The target was the ANTAR domain-containing protein from Brevibacillus.

Target sequence: MRSDRIQIIIQQTKEKVSAKALEDHEAVVGIMAMAKNFMLNEESVRHIIHEVLDGDKERMAKALTVASHLIDESLIQKIISDVK

Starting minibinder: MEKIKVTEEILKQARKFFKEFLKDILKARSERYPKYAKLLNEEKIEKIVDEFMKDFKKLVGGKELTKEELLKKFFDLQGKRLDSIIEKVESAQ

All structures and binding changes described here were computed predictions, not measurements.

## Candidate 1: E20D/F21M

Put simply, E20D/F21M made the binder stick far less tightly in the prediction. Binder Phe21, on helix 1, had rested against target Gly30 and Met34, while Glu20 only grazed target Asn37. The variant had no reliable placement on the target. A flexible methionine may have replaced the flat ring poorly, though the swaps were not separated.

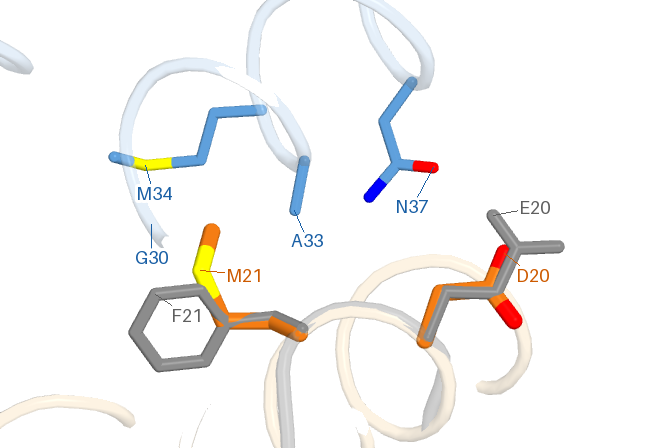
E20D/F21M overlaid on the earlier pose near target Gly30, Ala33, Met34 and Asn37, with old side chains gray, new ones orange and target residues blue. Dashes in these pictures mark polar contacts in a single prediction; the text goes by what most predictions agree on, which may be fewer bonds.

## Candidate 2: E20D/D76N

With E20D/D76N, the binder was expected to bind better, and both swaps were kept. Binder Asp20 still only brushed target Asn37. On helix 4, Asn76 gave up the hydrogen bond that Asp76 had made to target Gln12, while binder Lys72 gained packing against target Ile8. These contacts did not clearly explain the gain. Asp20 was evidently tolerable, however, which pointed to F21M as the earlier problem.

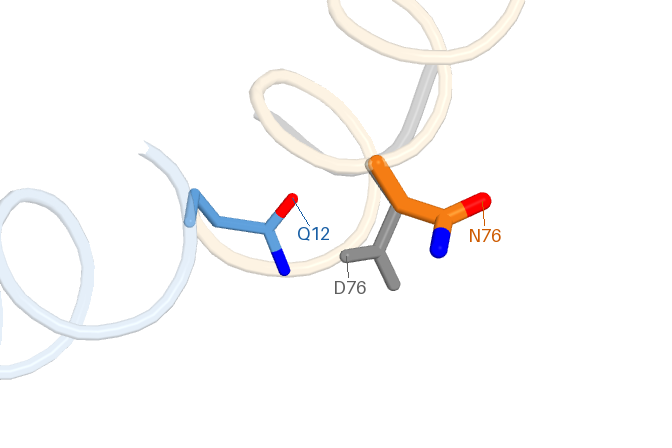
D76N beside target Gln12.

## Candidate 3: F74H

F74H was predicted to weaken binding severely. Binder Phe74, on helix 4, had made no consistent target contact, yet with histidine the model could not settle on a complex. Direct contacts offered no explanation; perhaps the nonpolar ring supported the binder's own fold.

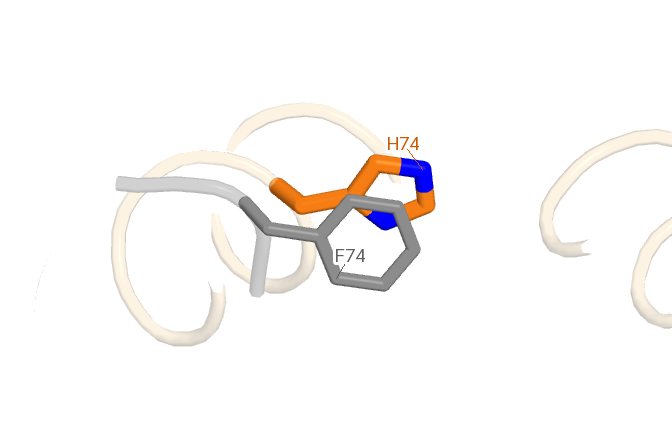
F74H, with no target residue near enough to draw.

## Candidate 4: I25R/L71A

Next came I25R/L71A, which greatly worsened modelled binding. Binder Ile25 had packed against target Leu22 and Gly30, and binder Leu71 against target Phe38. No dependable pose remained. A long, charged arginine plausibly suited the nonpolar site of Ile25 badly, but the alanine could also have contributed.

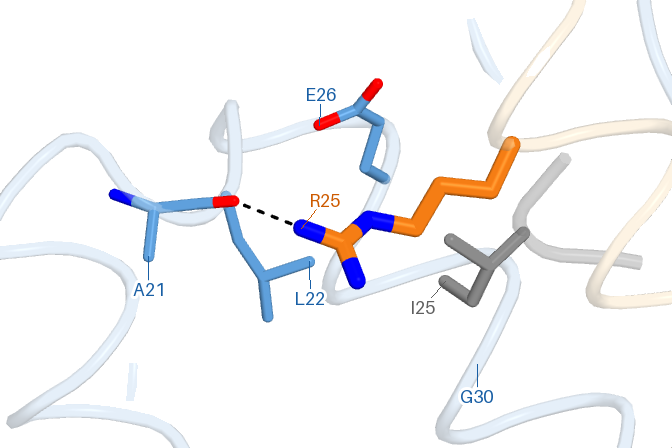
I25R near target Ala21, Leu22, Glu26 and Gly30.

## Candidate 5: D24A

Following D24A, the binder was predicted to bind more tightly, and this candidate became the incumbent. Binder Asp24 had pressed against target Ala33, whereas alanine only skimmed Val29 and Ala33. Binder Asp20 now packed against and hydrogen-bonded to target Asn37, while binder Phe17 lost its backbone hydrogen bond there. Removing a carboxylate from a nonpolar surface probably helped, as might alanine's preference for helices.

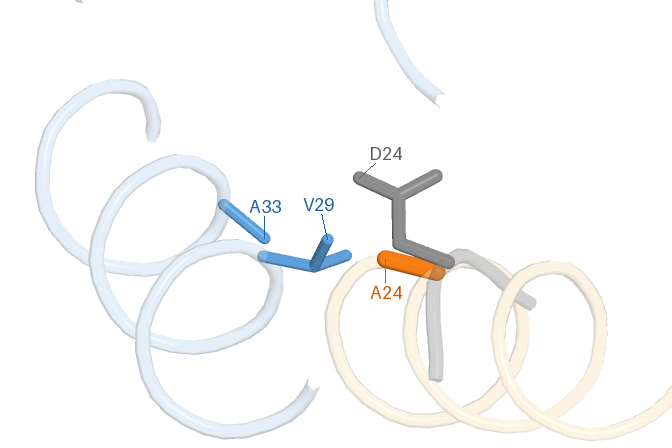
D24A beside target Val29 and Ala33.

## Candidate 6: F17W/Q78R

F17W/Q78R appeared to impair computed binding. Binder Trp17 lay against target Asn37 and Phe38, as phenylalanine had, and binder Arg78 stayed as marginal to target Met34 as glutamine. Binder Phe21, however, lost its packing on Met34. Either larger side chain might have disturbed that neighbouring contact.

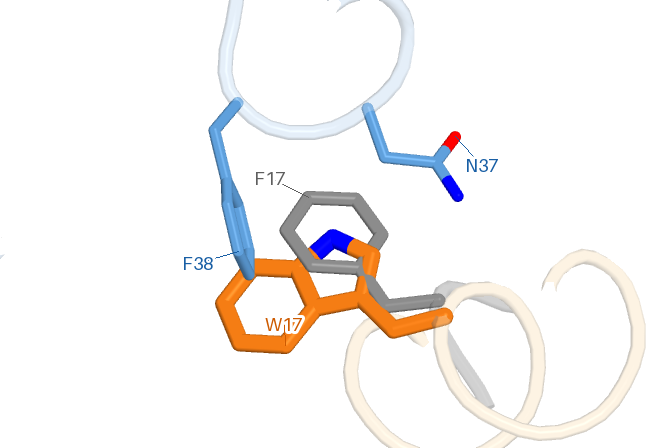
F17W beside target Asn37 and Phe38.

## Candidate 7: F75Y/K80R

In short, F75Y/K80R made the modelled binder hold on much less tightly. Binder Tyr75 touched the same target residues as Phe75: Ile8, Ile9, Gln12, Met34 and Phe38. Binder Arg80, like the lysine, scarcely reached target Lys16. The unchanged contacts left the drop unexplained, although burying a hydroxyl in this largely nonpolar pocket could have been costly.

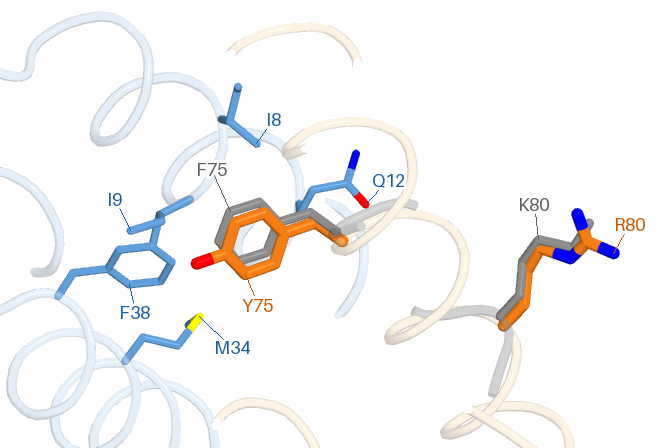
F75Y/K80R with target Ile8, Ile9, Gln12, Met34 and Phe38.

## Candidate 8: A24I/A28F

With A24I/A28F, the binder was expected to bind far worse. Binder Ala28 had packed against target Val29, and Ala24 had sat lightly over Val29 and Ala33. With both enlarged, the model found no trustworthy arrangement. Helix 1 probably ran too close to the target here to accommodate one or both bulky groups.

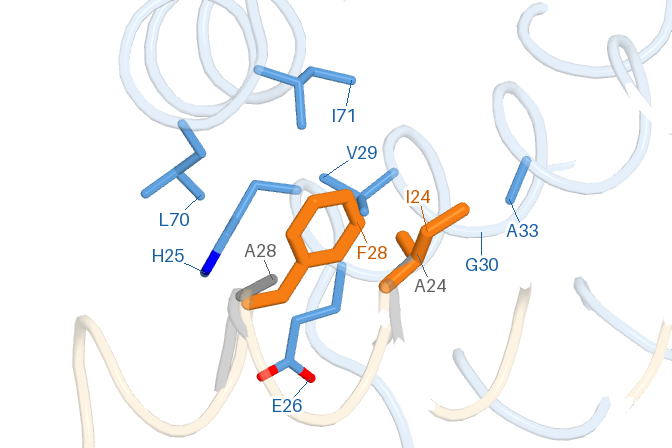
A24I/A28F overlaid on the earlier pose near target His25, Glu26, Val29, Gly30 and Ala33.

## Candidate 9: D20N/G79S

D20N/G79S was predicted to leave binding about the same, so the incumbent stayed. Binder Asn20 kept the hydrogen bond to target Asn37 but not the packing. Binder Ser79 hydrogen-bonded to target Lys16, as the glycine backbone had. Other contacts shifted both ways: binder Phe74 reached target Phe38, for example, while binder Ile86 left target Ala21. Preserving both hydrogen bonds may have made the pair tolerable.

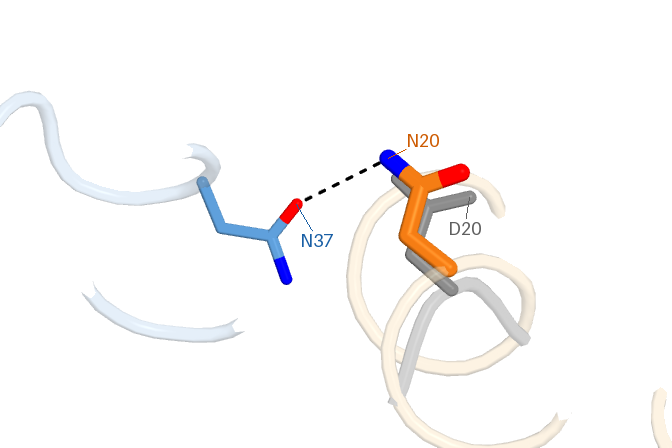
D20N beside target Asn37.

## Candidate 10: F17N/F75A

Then came F17N/F75A, which sharply worsened predicted binding. Binder Asn17 still touched target Asn37 but lost Phe38. Binder Ala75 retained only target Gln12, giving up Ile8, Ile9, Met34 and Phe38. Binder Phe21 also lost Met34. New packing between binder Leu71 and target Ile8 apparently could not replace two rings at the hydrophobic centre.

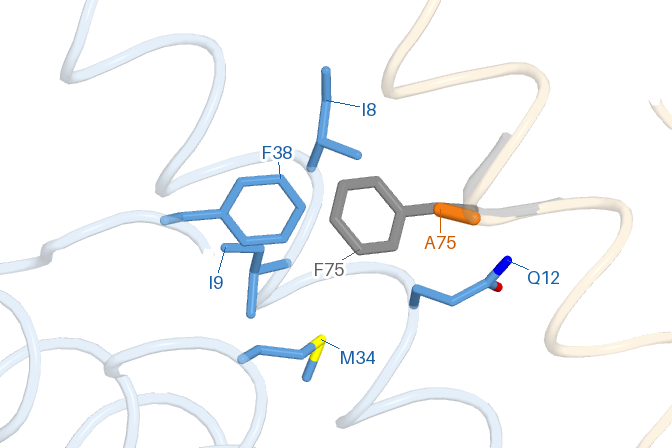
F75A with target Ile8, Ile9, Gln12, Met34 and Phe38.

## Candidate 11: R32Y/E68D

Following R32Y/E68D, the binder was expected to bind about as tightly as the incumbent, and neither swap was kept. Binder Arg32 had formed a salt bridge with target Glu23; tyrosine instead lay against target His25, Val66 and Leu70. The new packing may have offset the lost charge pair. Binder Asp68 packed against target Asp4, preserving the like-charge pairing that Glu68 had made.

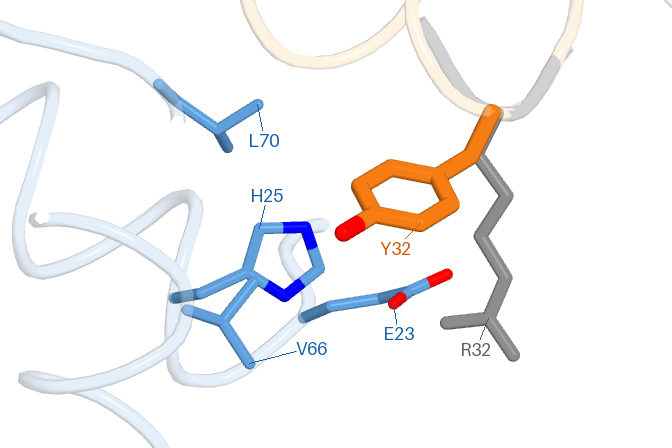
R32Y with target Glu23, His25, Val66 and Leu70.

## Candidate 12: R32Y/F75N

R32Y/F75N appeared to impair modelled binding drastically. Binder Arg32, the partner of target Glu23, and Phe75, the pocket's occupant, were both gone, and no credible pose emerged. Since Tyr32 had just been tolerated, the likelier cause was a small, polar asparagine facing target Ile8, Ile9, Met34 and Phe38.

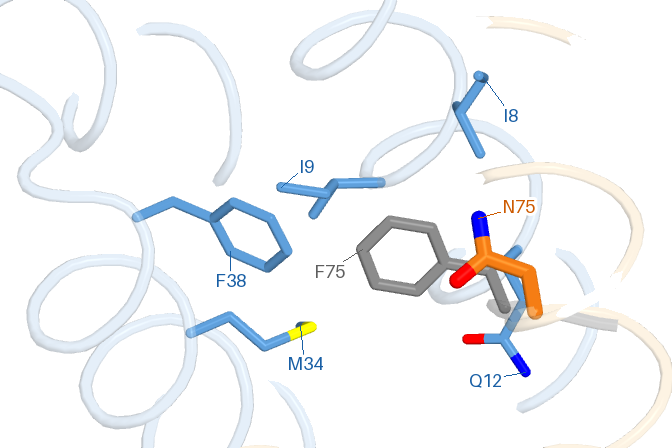
F75N overlaid on the earlier pose near target Ile8, Ile9, Gln12, Met34 and Phe38.

## Candidate 13: M1S/L71D

Put simply, M1S/L71D made the binder stick more tightly in the prediction, and both swaps were carried forward. Binder position 1 made no lasting target contact before or after. Binder Leu71 had packed against target Arg5 and Phe38, whereas Asp71 formed a salt bridge with Arg5. Binder Phe74 picked up Phe38, and the hydrogen bond to target Asn37 passed from binder Asp20 back to the Phe17 backbone.

The charge pair was the likeliest benefit, though it was not isolated. Leucine was evidently replaceable here, which cast more suspicion on I25R in candidate 4.

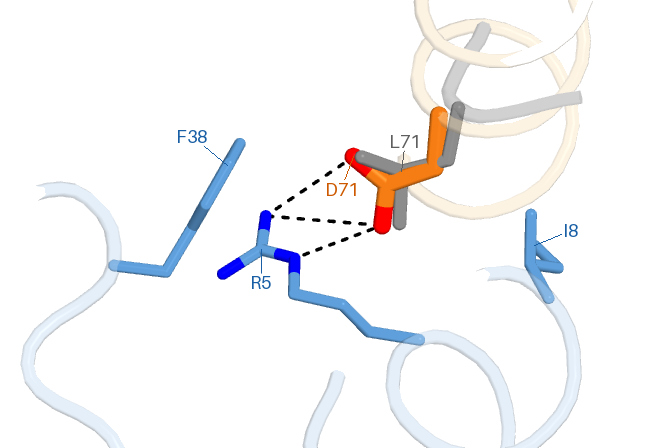
L71D with target Arg5, Ile8 and Phe38.

## Candidate 14: D83E

With D83E, the binder was expected to bind about the same, and the incumbent remained. Binder Glu83 kept the salt bridge to target Lys16 and added packing against it, while the binder's Gly79 backbone lost its hydrogen bond to that lysine. The negative charge seemed to matter more than side-chain length.

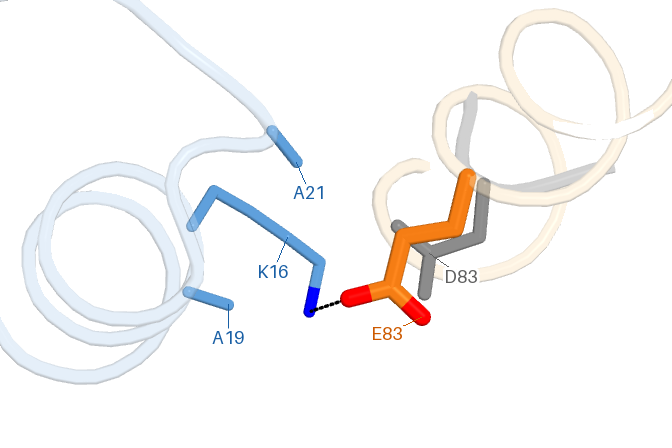
D83E near target Lys16, Ala19 and Ala21.

## Candidate 15: K72W/Q78A

K72W/Q78A was predicted to weaken binding. Binder Lys72 had packed against target Ile8, and tryptophan extended this to Gln11 and Gln12. Binder Ala78 lost the glutamine's slight touch on target Met34. Meanwhile, binder Phe17 lost its hydrogen bond to target Asn37, and binder Phe74 lost target Phe38. Extra contact at the rim may have come at the centre's expense, but either swap could have been responsible.

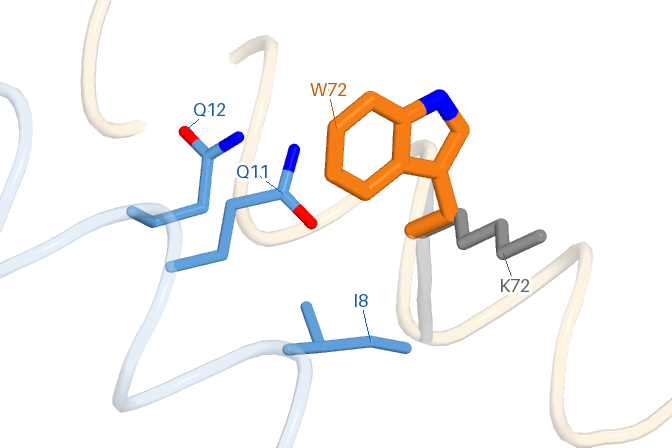
K72W beside target Ile8, Gln11 and Gln12.

## Candidate 16: E31N/N76H

E31N/N76H appeared to have little effect on computed binding and was not kept. Binder Asn31 packed against target Leu70, as glutamate had, and binder His76 only grazed target Gln12, like the asparagine. Both positions seemed peripheral enough to accept other polar residues.

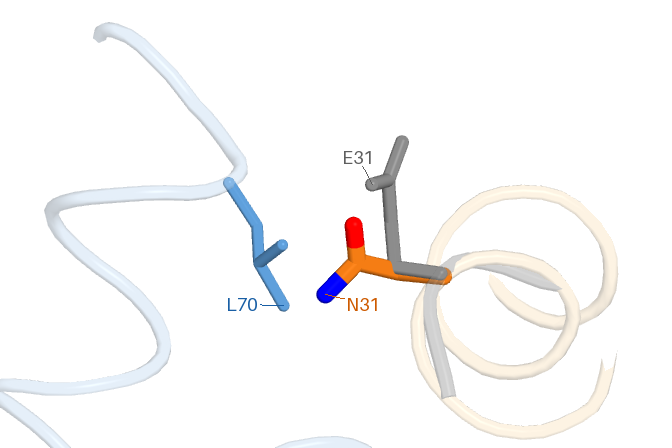
E31N beside target Leu70.

## The resulting design

The best design was candidate 13, carrying M1S/E20D/D24A/L71D/D76N. Its modelled interface was confident, and it was predicted to bind far better than the starting design.

Final sequence: SEKIKVTEEILKQARKFFKDFLKAILKARSERYPKYAKLLNEEKIEKIVDEFMKDFKKLVGGKELTKEELDKKFFNLQGKRLDSIIEKVESAQ

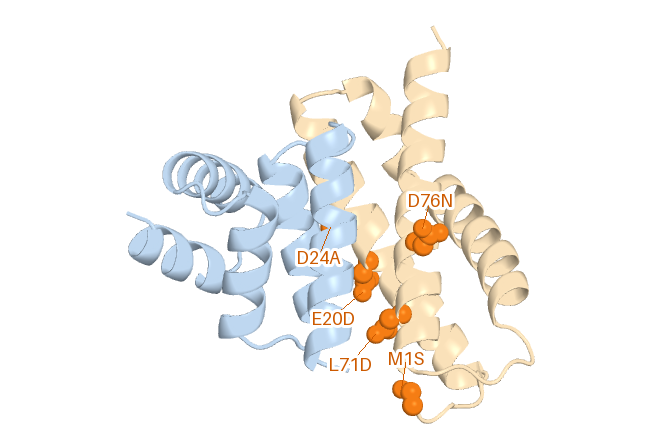
The final complex, with the target pale blue, the binder pale orange and side chains that differ from the start as orange spheres.

## What the predictions favored

The predictions favored a hydrophobic centre on binder helices 1 and 4. Binder Phe75 covered target Ile8, Ile9, Met34 and Phe38, while binder Phe17 met Asn37 and Phe38, Phe21 met Gly30 and Met34, and Phe74 met Phe38. Binder Ile25 and Leu82 packed against target Leu22. Every candidate that replaced one of these phenylalanines or Ile25 fared worse, although only F74H was tried alone. Facing target Val29 and Ala33, small alanines were favored at binder positions 24 and 28.

Around this centre, the predictions favored complementary charges: binder Asp71 for target Arg5, and either acidic residue at binder position 83 for target Lys16. Binder Arg29 and Arg32 paired with target Glu26 and Glu23, though tyrosine was tolerated at 32. Binder positions 20, 31 and 76 accepted more than one polar side chain.

The changes to avoid, by these predictions, were polar or smaller replacements in the centre, bulk where helix 1 approached the target closely, and enlarging side chains merely to add contact.